The surface covered by this binder mixes apolar patches with charged residues, and it is built from a helix, two stretches of strand and several loops. It belongs to the biotin carboxyl carrier protein of acetyl-CoA carboxylase from Planctomycetota, which carries the biotin used in the first committed step of fatty acid synthesis. Structures and outcomes alike are computed here, not measured, and only experiments could confirm them.

Target: MDIKQLKDLVQLMVENDLTRVELREGETHILLRRGFPPVIAATGGAVAQPAVGAVPGAAPPAPQQTSGEVASNSPPADPNEHLIRSPMVGTFYAQHDPESPPFVNVGDEVGPDTVVCLVEAMKVFNEIKAEVSGRITKVLVKNAQAVEFDQPLFAVSLAHE

Starting binder: SMSPQEAQLELMRVVKARGSEEAPEEFKRIFDEYFRLRREGASPEAAREALRRLMIRMIRKYRQ

The predicted pose of the binder on its target:
């Protein structure tokens, strides 16, 4: 795959008003989607400030219970929601290896000893366990993303009753 | 006194300087201890403190 081919494809999307292009090249799958909020204003050094409340996918007309929460990176831990946090600094991996399925997906039930991810540090992959019983509701980090101590990784809906 | 994050970062620096091939396994055992304590009912705060102490002990070992 060539970067020039990617640039030509993106230009084609713009010129023809295409919103989605999928390209498969060998074992590599490339999906290009066009449609950006005013996120470009955040690239000027405020990229970590996604105060773009107008992100199209994040603004469904929720019945007022999430009015201040959508753009927040703060852990909302109050409604039976538990956050599984990293016990260490490292690199997050959602699966044991690139060819394996993820340890958990949204909707999966977990128990206290269920491995939910790996965090790599010092060339060692450490299994991170849920430490609670419940159901995964969100995955808060991306595969291969650097994570800090106590950074939320998953949201879990606890078995309330 | 170091936070658990500061202790981890310092440990990583010291081990890298020393070049020990045993350090990765020692580090893994420290984090296995964290999860063992949590499984036995230790609070998150107590388990983090134990983790911090174990990392500091390892730092001292590798500084000598």
């Amino acid at each position: 795959m060539d970067i020039k081919q990617l640039k030509d494809l993106v230009q084609l999307m713009v010129e023809n008003d295409l919103t989605r292009v999928e390209l498969r090249e060998g074992e590599t799958h490339i999906l290009l989607r066009r449609g950006f909020p005013p996120v470009i204003a955040a690239t000027g050094g405020a990229v970590a400030q996604p105060a773009v409340g107008a992100v199209p996918g994040a603004a469904p007309p929720a019945p007022q219970q999430t009015s201040g929460e959508v753009a927040s990176n703060s852990p909302p831990a109050d409604p039976n929601e538990h956050l599984i946090r990293s016990p260490m600094v490292g690199t997050f991996y959602a699966q044991h290896d690139p060819e394996s399925p993820p340890f958990v997906n949204v909707g999966d039930e977990v128990g206290p000893d269920t491995v939910v991810c790996l965090v790599e540090a010092m060339k060692v992959f450490n299994e991170i366990k849920a430490e609670v019983s419940g159901r995964i509701t969100k995955v808060l980090v991306k595969n291969a993303q650097a994570v800090e101590f106590d950074q939320p990784l998953f949201a879990v809906s606890l078995a309330h009753e | 006194s170091m936070s658990p994050q500061e202790a981890q970062l310092e440990l990583m620096r010291v081990v890298k300087a020393r070049g020990s091939e045993e350090a990765p396994e020692e580090f893994k055992r420290i984090f296995d201890e964290y999860f063992r304590l949590r499984r036995e009912g230790a609070s998150p705060e107590a388990a983090r403190e134990a983790l911090r102490r174990l990392m500091i002990r390892m730092i001292r070992k590798y500084r000598q």

On the target, the helix offers Asp8, Leu9, Leu12, Glu15 and Asn16, and the neighboring strand runs from Arg20 to Glu25. A second region brings together Pro87, Met88, Val89, Met122, Val124 and Ile128, with Lys129 and Glu131 close by. Phe149 and Asp150 lie near the end of the chain.

The binder is a 64-residue minibinder with three helices. In the starting model, helix 1 placed Gln5 and Gln8 on Val89, and Met12 and Val15 on Met122. Helix 2 supplied an aromatic row: Phe27 on Met88, Ala121 and Met122, Phe31 on Pro87 and Met88, Tyr34 on Pro87, and Phe35 on Pro87, Ile128, Lys129 and Glu131. Helix 3 placed Arg48 and Leu51 on Phe149.

Each trial below was compared with the baseline, meaning the best design so far. A variant that improved on it became the new baseline.

## Trial 1: F35Y + E40R + A46D

Together, these three substitutions were favored by the calculation, and the variant became the baseline. On helix 2, Tyr35 still packed on the target's Pro87, Lys129 and Glu131 but no longer on Ile128. Arg40, also on helix 2, and Asp46 on helix 3 had no steady target contact, and neither had the residues they replaced. The contacts therefore do not explain the gain, and it cannot be assigned to any one substitution.

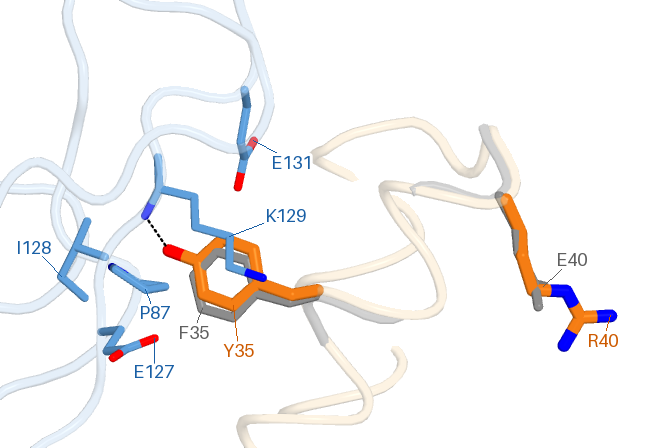
Close-up of F35Y + E40R near the target's Pro87, Glu127, Ile128, Lys129 and Glu131, with old side chains gray, new ones orange and target residues blue. The close-ups each come from a single predicted structure, whose polar contacts are dashed; the text follows the consensus of the predictions, so the two can differ.

## Trial 2: R48Q

This single substitution on helix 3 was neither favored nor disfavored by the calculation, so the baseline stood. Arg48 had packed on the target's Phe149 and formed a salt bridge with Asp150; Gln48 kept only the packing. The pose also shifted. The binder's Leu11 gained Met122 and Tyr35 gained Ile128, while Met12 lost Leu12 and Lys16 lost its salt bridge with Glu15. Perhaps the new apolar contacts offset the lost charge pairs.

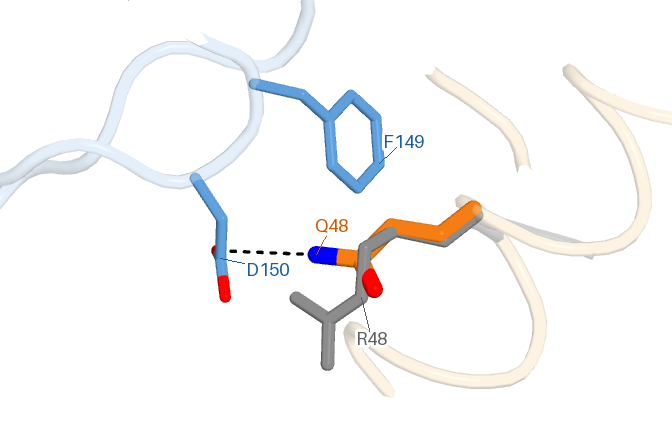
Close-up of R48Q, with the target's Phe149 and Asp150.

## Trial 3: Q8N + F27Y + F31L + Y34E

The calculation strongly disfavored this combination, and the baseline was kept. In the baseline, Gln8 packed on the target's Val89 and its side chain hydrogen-bonded to that residue's backbone. Phe27 packed on Met88, Ala121 and Met122, Phe31 on Met88, and Tyr34 on Pro87. The variant could not be placed reliably, so its new contacts are unknown. One likely contributor is Glu34, which put a charge where an aromatic ring had met a proline.

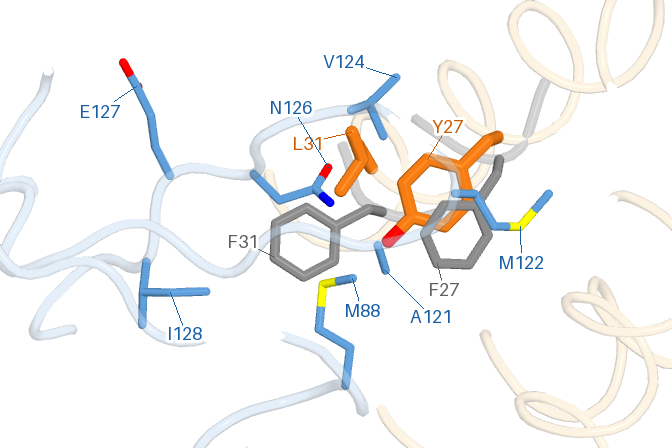
Close-up of F27Y + F31L, with the target's Met88, Ala121, Met122, Val124, Asn126, Glu127 and Ile128.

## Trial 4: Q5A + K16E + Y35F

Disfavored by the calculation, this trio left the baseline unchanged. On helix 1, Ala5 kept its packing on the target's Phe149 but lost Val89 and the side-chain hydrogen bond to Phe149's backbone. Glu16 could not keep the salt bridge that Lys16 had made with the target's Glu15, presumably because both residues are acidic. Phe35 held all of Tyr35's contacts and regained Ile128. The pose shifted, and Met12 came off Leu12. The three effects cannot be separated.

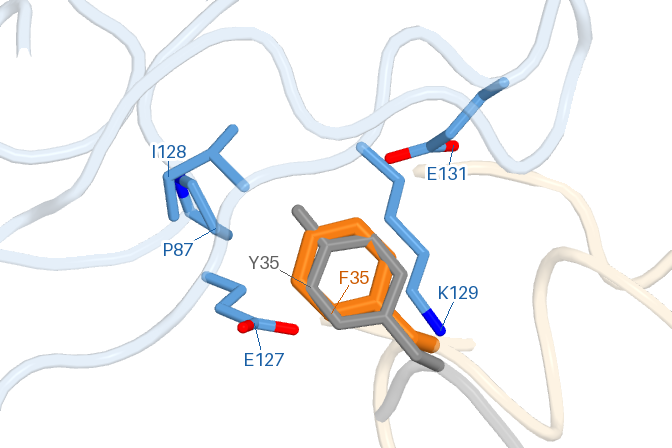
Close-up of Y35F, with the target's Pro87, Glu127, Ile128, Lys129 and Glu131.

## Trial 5: Q8T + F31M + Y35L

This set was strongly disfavored by the calculation, and the baseline stayed. Gln8 had contacted Val89 on the target, Phe31 had packed on Met88, and Tyr35 on Pro87, Lys129 and Glu131. No trustworthy arrangement emerged for the variant, so the fate of each contact is unknown. Losing two aromatic rings from helix 2 at once may have been costly, though the trial does not isolate either one.

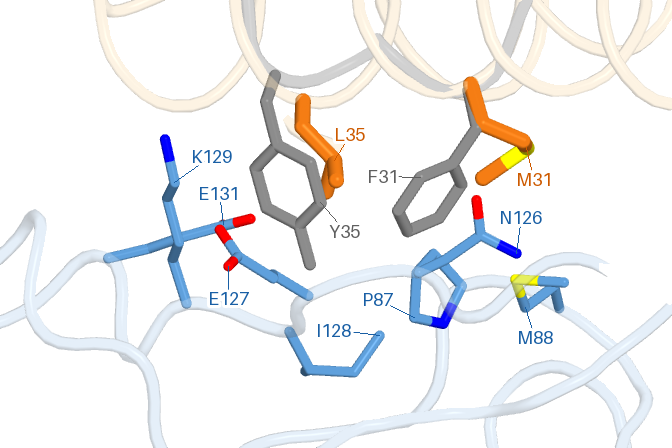
Close-up of F31M + Y35L, with the target's Pro87, Met88, Asn126, Glu127, Ile128, Lys129 and Glu131.

## Trial 6: L9M + K16S + R39K + R48F

As a group, these four were disfavored by the calculation, so the baseline held. Met9 kept only a faint contact with the target's Val89, and Ser16 lost the salt bridge with Glu15. Lys39 gained one with Asp113. Phe48 packed on Pro87, Phe149 and Asp150 but could not pair with Asp150's charge as Arg48 had, a plausible part of the cost. In the shifted pose, Leu51 gained Phe149 and Met12 lost Leu12.

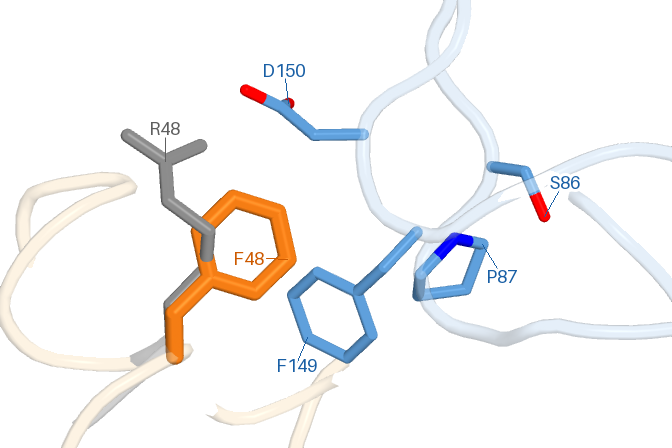
Close-up of R48F, with the target's Ser86, Pro87, Phe149 and Asp150.

## Trial 7: A42I

This lone substitution, in the loop between helices 2 and 3, was favored by the calculation and gave a new baseline. Ala42 had no steady contact; Ile42 packed on the target's Val21. As the pose shifted, Leu37 reached Leu12, and the backbones of Gly41 and Ser43 hydrogen-bonded with those of Arg24 and Glu22. Met12's contact with Leu12 and Lys16's salt bridge with Glu15 were lost, and Arg39 moved away from the like-charged Lys129. The larger apolar side chain probably helped the loop settle against the strand.

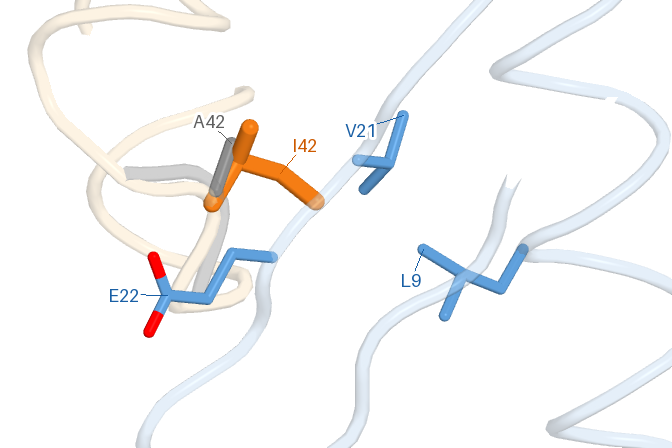
Close-up of A42I, with the target's Leu9, Val21 and Glu22.

## Trial 8: G41Y

One position earlier in the same loop, this substitution was strongly disfavored by the calculation, and the baseline remained. Tyr41 packed on the target's Leu9 and Leu23, but the backbone hydrogen bond with Arg24 disappeared. Elsewhere, Phe27 lost Ala121, Tyr35 lost Lys129 and Asp46 lost Val21, while Phe31 gained Asn126 and Arg39 again sat near Lys129. A likely reason is size: glycine let the loop lie close to the strand, and tyrosine did not.

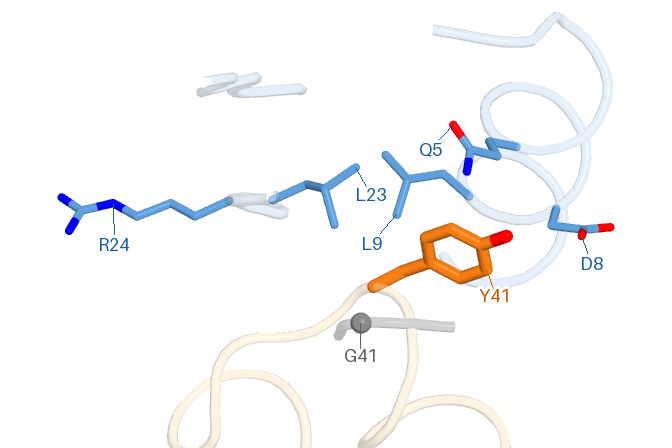
Close-up of G41Y, with the target's Gln5, Asp8, Leu9, Leu23 and Arg24.

## Trial 9: E45R + R48Q + A50I + L54R

All four substitutions lie on helix 3, and together they were favored by the calculation, becoming the baseline. Arg45 packed on the target's Arg20 despite the like charge. Gln48 kept Phe149 but gave up the salt bridge with Asp150. Ile50 added Leu12 to Ala50's contacts with Asn16 and Leu18, and Arg54 hydrogen-bonded to Asn16, which Leu54 had only grazed. Ile42 gained Leu23, while Glu49 lost Leu18 and Arg53 lost Asp17. Ile50's larger apolar surface may have helped, but the credit cannot be divided.

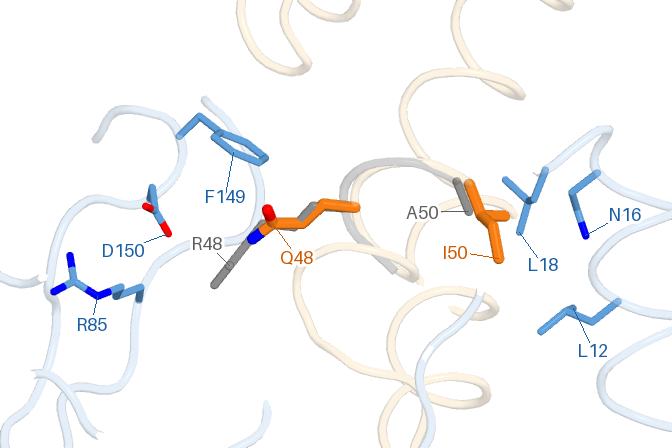
Close-up of R48Q + A50I, with the target's Leu12, Asn16, Leu18, Arg85, Phe149 and Asp150.

## Trial 10: P44K

At the start of helix 3, this substitution was favored by the calculation and moved the baseline forward. Pro44 had made no steady contact with the target. Lys44 formed a salt bridge with Asp150, the residue that Arg48 had paired with before its replacement, although it also came near the like-charged Arg85. The attraction to Asp150 presumably outweighed that repulsion.

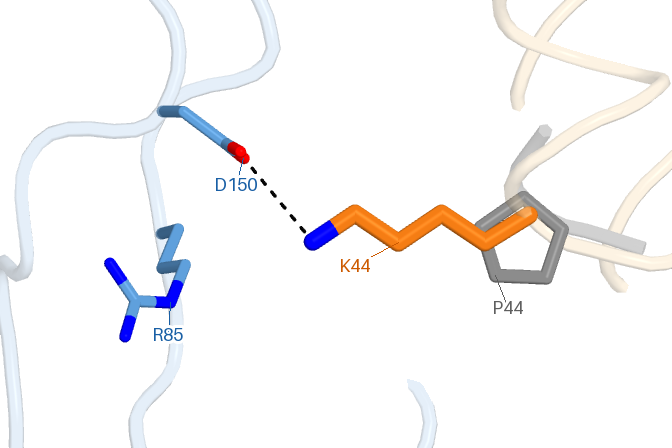
Close-up of P44K, with the target's Arg85 and Asp150.

## Trial 11: P4V + A23S + D46E + E49K

The calculation disfavored this quartet, so the baseline stood. Val4 still packed on the target's Phe149, and Ser23 touched Met122 as lightly as Ala23 had. Lys49 packed more firmly on Leu18. The clearest local loss was at position 46. Asp46 had a salt bridge with Arg20, packing on Val21 and a side-chain hydrogen bond to Glu22's backbone; Glu46 only packed on Arg20. Its extra length may have suited this spot poorly. Arg39's packing on Asp113, Gly41's backbone bond with Arg24 and Ile42's contact with Val21 also went.

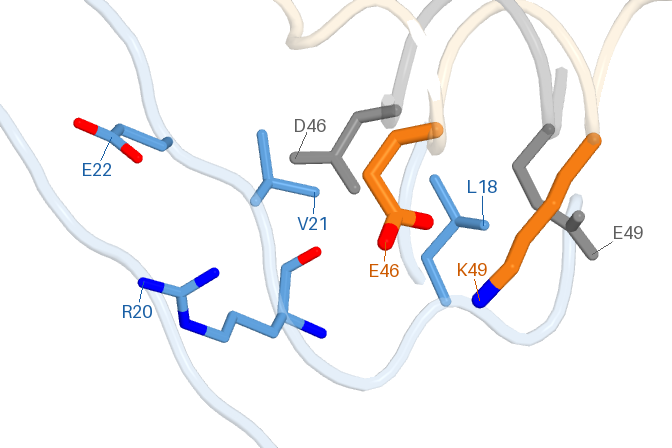
Close-up of D46E + E49K, with the target's Leu18, Arg20, Val21 and Glu22.

## Trial 12: K28P + Y34F + R40V + E49Y

This combination was disfavored by the calculation and was not carried forward. Pro28 kept Val124 on the target, Phe34 kept Pro87, and Tyr49 packed on Leu18. Val40 had only faint contacts, as Arg40 had, but no longer touched Asp8 or Glu25; removing a positive charge near those acids may have contributed. Leu11 and Ala23 gained Met122, while Arg39 lost its packing on Asp113 and Ile42 lost Leu12 and Val21.

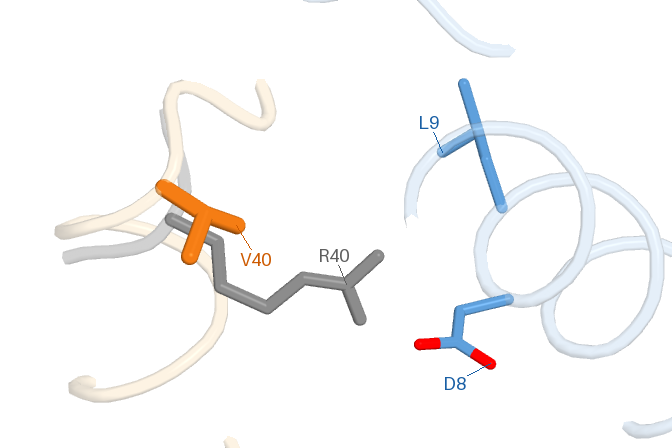
Close-up of R40V, with the target's Asp8 and Leu9.

## Trial 13: Y35Q

Tested alone, this substitution on helix 2 was disfavored by the calculation, leaving the baseline in place. Tyr35 had packed on the target's Pro87, Ile128, Lys129 and Glu131. Gln35 gave up all of that packing for one side-chain hydrogen bond to the backbone of Glu127. The likely lesson is that a small polar group could not replace the broad face of an aromatic ring.

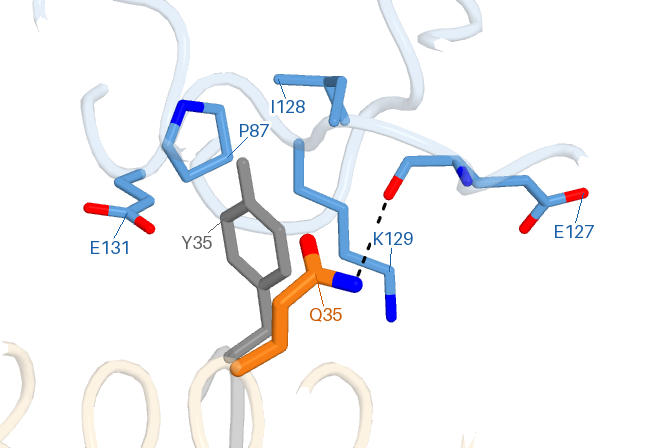
Close-up of Y35Q, with the target's Pro87, Glu127, Ile128, Lys129 and Glu131.

## Trial 14: F27Y

Here a single hydroxyl was added on helix 2, and the change was disfavored by the calculation; the baseline stayed. Tyr27 kept Met88 and Met122 on the target but lost Ala121, and Arg38 lost its packing on Glu131. The added polar group was probably unwelcome in such an apolar patch.

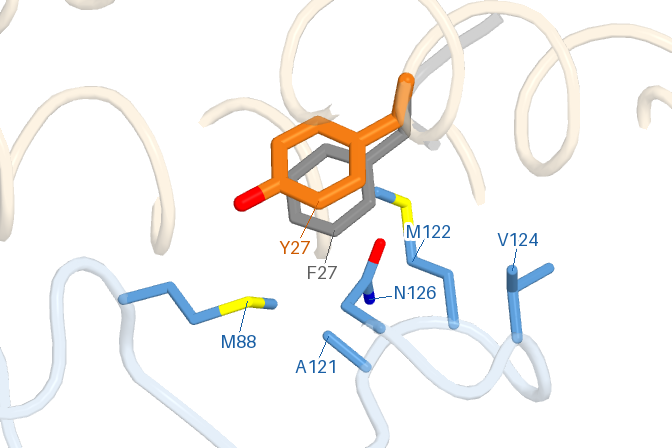
Close-up of F27Y, with the target's Met88, Ala121, Met122, Val124 and Asn126.

## Trial 15: F27L + R38Q + E49K + I50W

These four were strongly disfavored by the calculation, and the baseline held. Phe27 had packed on the target's Met88, Ala121 and Met122, Arg38 had a salt bridge with Glu131, and Ile50 packed on Leu12, Asn16 and Leu18. Glu49 had only brushed Leu18. The variant's pose was too uncertain to read. Losing both an aromatic ring and a charge partner for Glu131 may have mattered, but no single cause can be singled out.

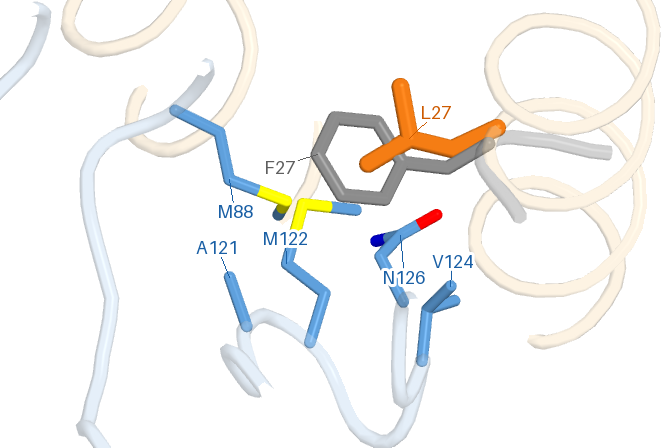
Close-up of F27L, with the target's Met88, Ala121, Met122, Val124 and Asn126.

## Trial 16: Y34F

Removing this hydroxyl from helix 2 was neutral in the calculation, so the baseline was kept. Both Tyr34 and Phe34 packed on the target's Pro87. The aromatic ring, more than the hydroxyl, appears to do the work here.

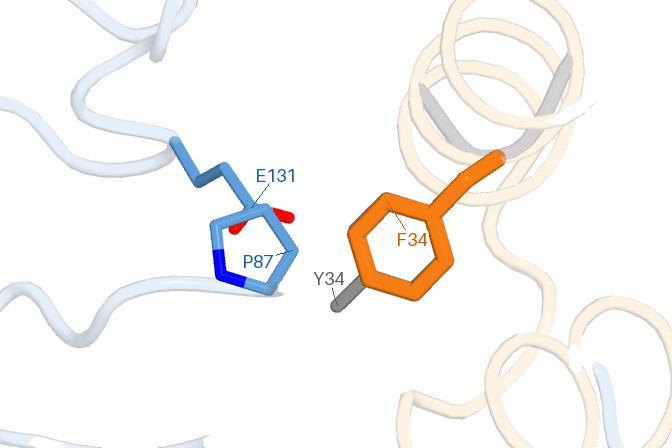
Close-up of Y34F, with the target's Pro87 and Glu131.

## Trial 17: R39K

Exchanging one positive residue for another on helix 2 made little difference: it was neither favored nor disfavored by the calculation, and the baseline remained. Arg39 had both packed on the target's Asp113 and formed a salt bridge with it. Lys39 kept the salt bridge without the packing, which suggests that the positive charge is what counts most.

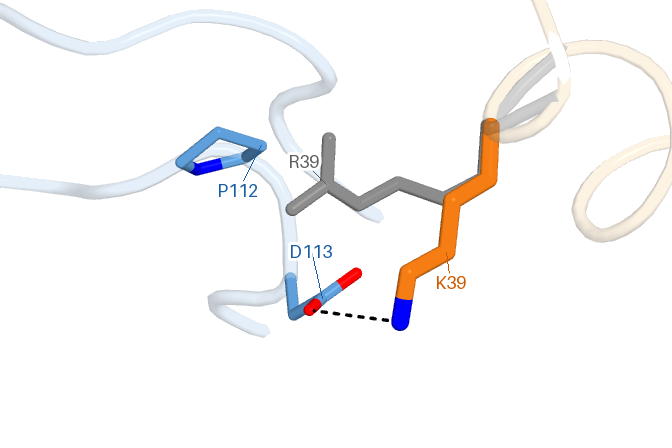
Close-up of R39K, with the target's Pro112 and Asp113.

## Trial 18: Y35I

This substitution, also made alone, was strongly disfavored by the calculation, and the baseline stood. Ile35 had no steady contact with the target, so the packing on Pro87, Ile128, Lys129 and Glu131 was gone. Nearby, Tyr34 lost Pro87, Arg38 lost its packing on Glu131 and Arg39 lost its packing on Asp113; Arg53 gained Leu18. Isoleucine is apolar but smaller and has no ring, which probably left the site poorly filled.

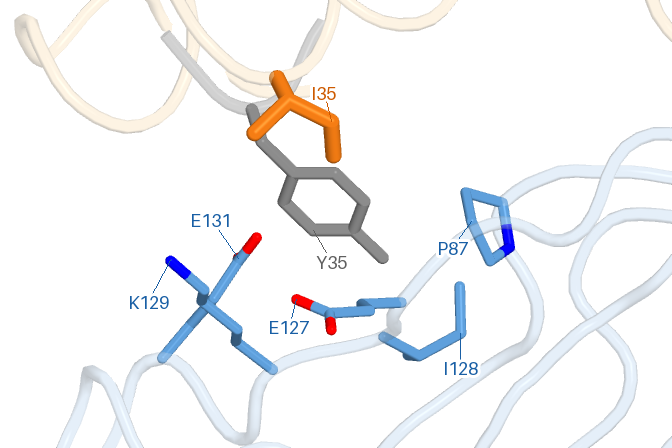
Close-up of Y35I, with the target's Pro87, Glu127, Ile128, Lys129 and Glu131.

## Trial 19: P4D + E25S + R39L + I50A

The group was disfavored by the calculation, and the baseline did not change. Asp4 still packed on the target's Phe149, while Ser25 lost a faint contact with Val124. Leu39 packed on Pro112 and Asp113 but, having no charge, could not keep the salt bridge with Asp113, a plausible part of the cost. Ala50 kept Asn16 and Leu18 but lost Leu12. Asp46 gained packing on Arg20, and Glu49 on Leu18.

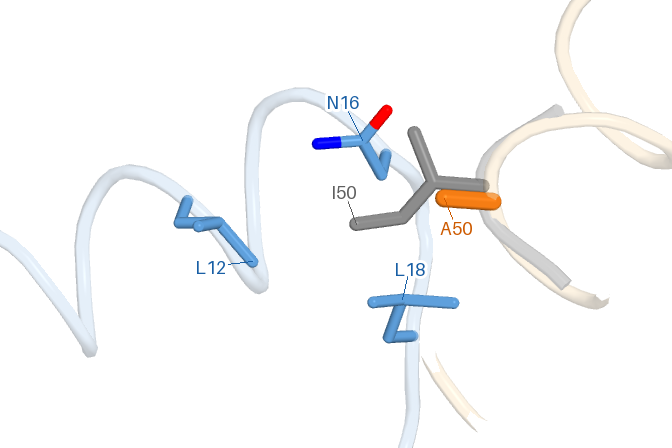
Close-up of I50A, with the target's Leu12, Asn16 and Leu18.

## The best design and what this target wants

The best design was the baseline set in Trial 10. It combines F35Y, E40R, A42I, P44K, E45R, A46D, R48Q, A50I and L54R, and the calculation strongly favored it over the starting binder.

Final binder: SMSPQEAQLELMRVVKARGSEEAPEEFKRIFDEYYRLRRRGISKRDAQEILRRRMIRMIRKYRQ

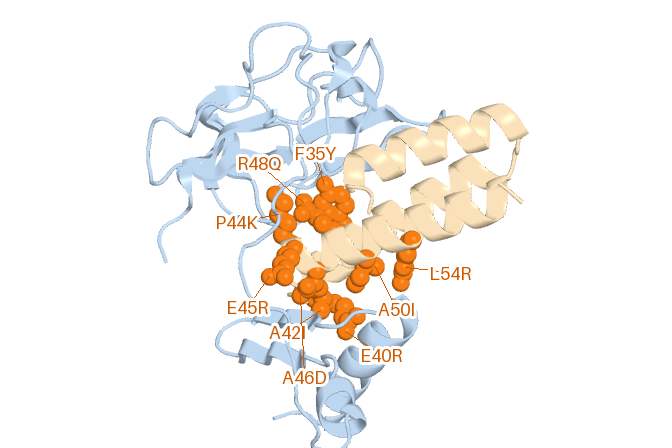
The whole final complex, with the target pale blue, the binder pale orange and the side chains that differ from the start shown as orange spheres.

The predictions favor an aromatic row on helix 2. Position 35 needs a ring against Pro87, Ile128, Lys129 and Glu131: glutamine and isoleucine each lost out when tested alone. Tyrosine seems preferable to phenylalanine there, but those two were only compared alongside other changes. Position 27 favors phenylalanine on Met88, Ala121 and Met122, without a hydroxyl. Position 34 accepts either tyrosine or phenylalanine on Pro87. Phe31 and Gln8 are best kept, though their replacements were tested only in groups.

The loop should lie close to the strand from Arg20 to Glu25. Gly41 should stay small, and Ile42 supplies apolar contact with Leu12, Val21 and Leu23. On helix 3, isoleucine at position 50 looks better suited to Leu12 and Leu18 than alanine or tryptophan, and aspartate at 46 better suited to Arg20 than glutamate, but neither preference was isolated.

Charges work best opposite their partners. Lysine at 44 suits Asp150, and either arginine or lysine at 39 suits Asp113. Arg38 facing Glu131 is worth keeping, with less certainty. Position 48 is more forgiving, since glutamine matched arginine there.

What to avoid, on these predictions, is bulk at position 41, a polar or smaller aliphatic side chain at 35, and a hydroxyl at 27. It also seems wise not to change several helix 2 aromatics at once. New contacts alone are a poor guide: Tyr41 gained two leucines and was still strongly disfavored.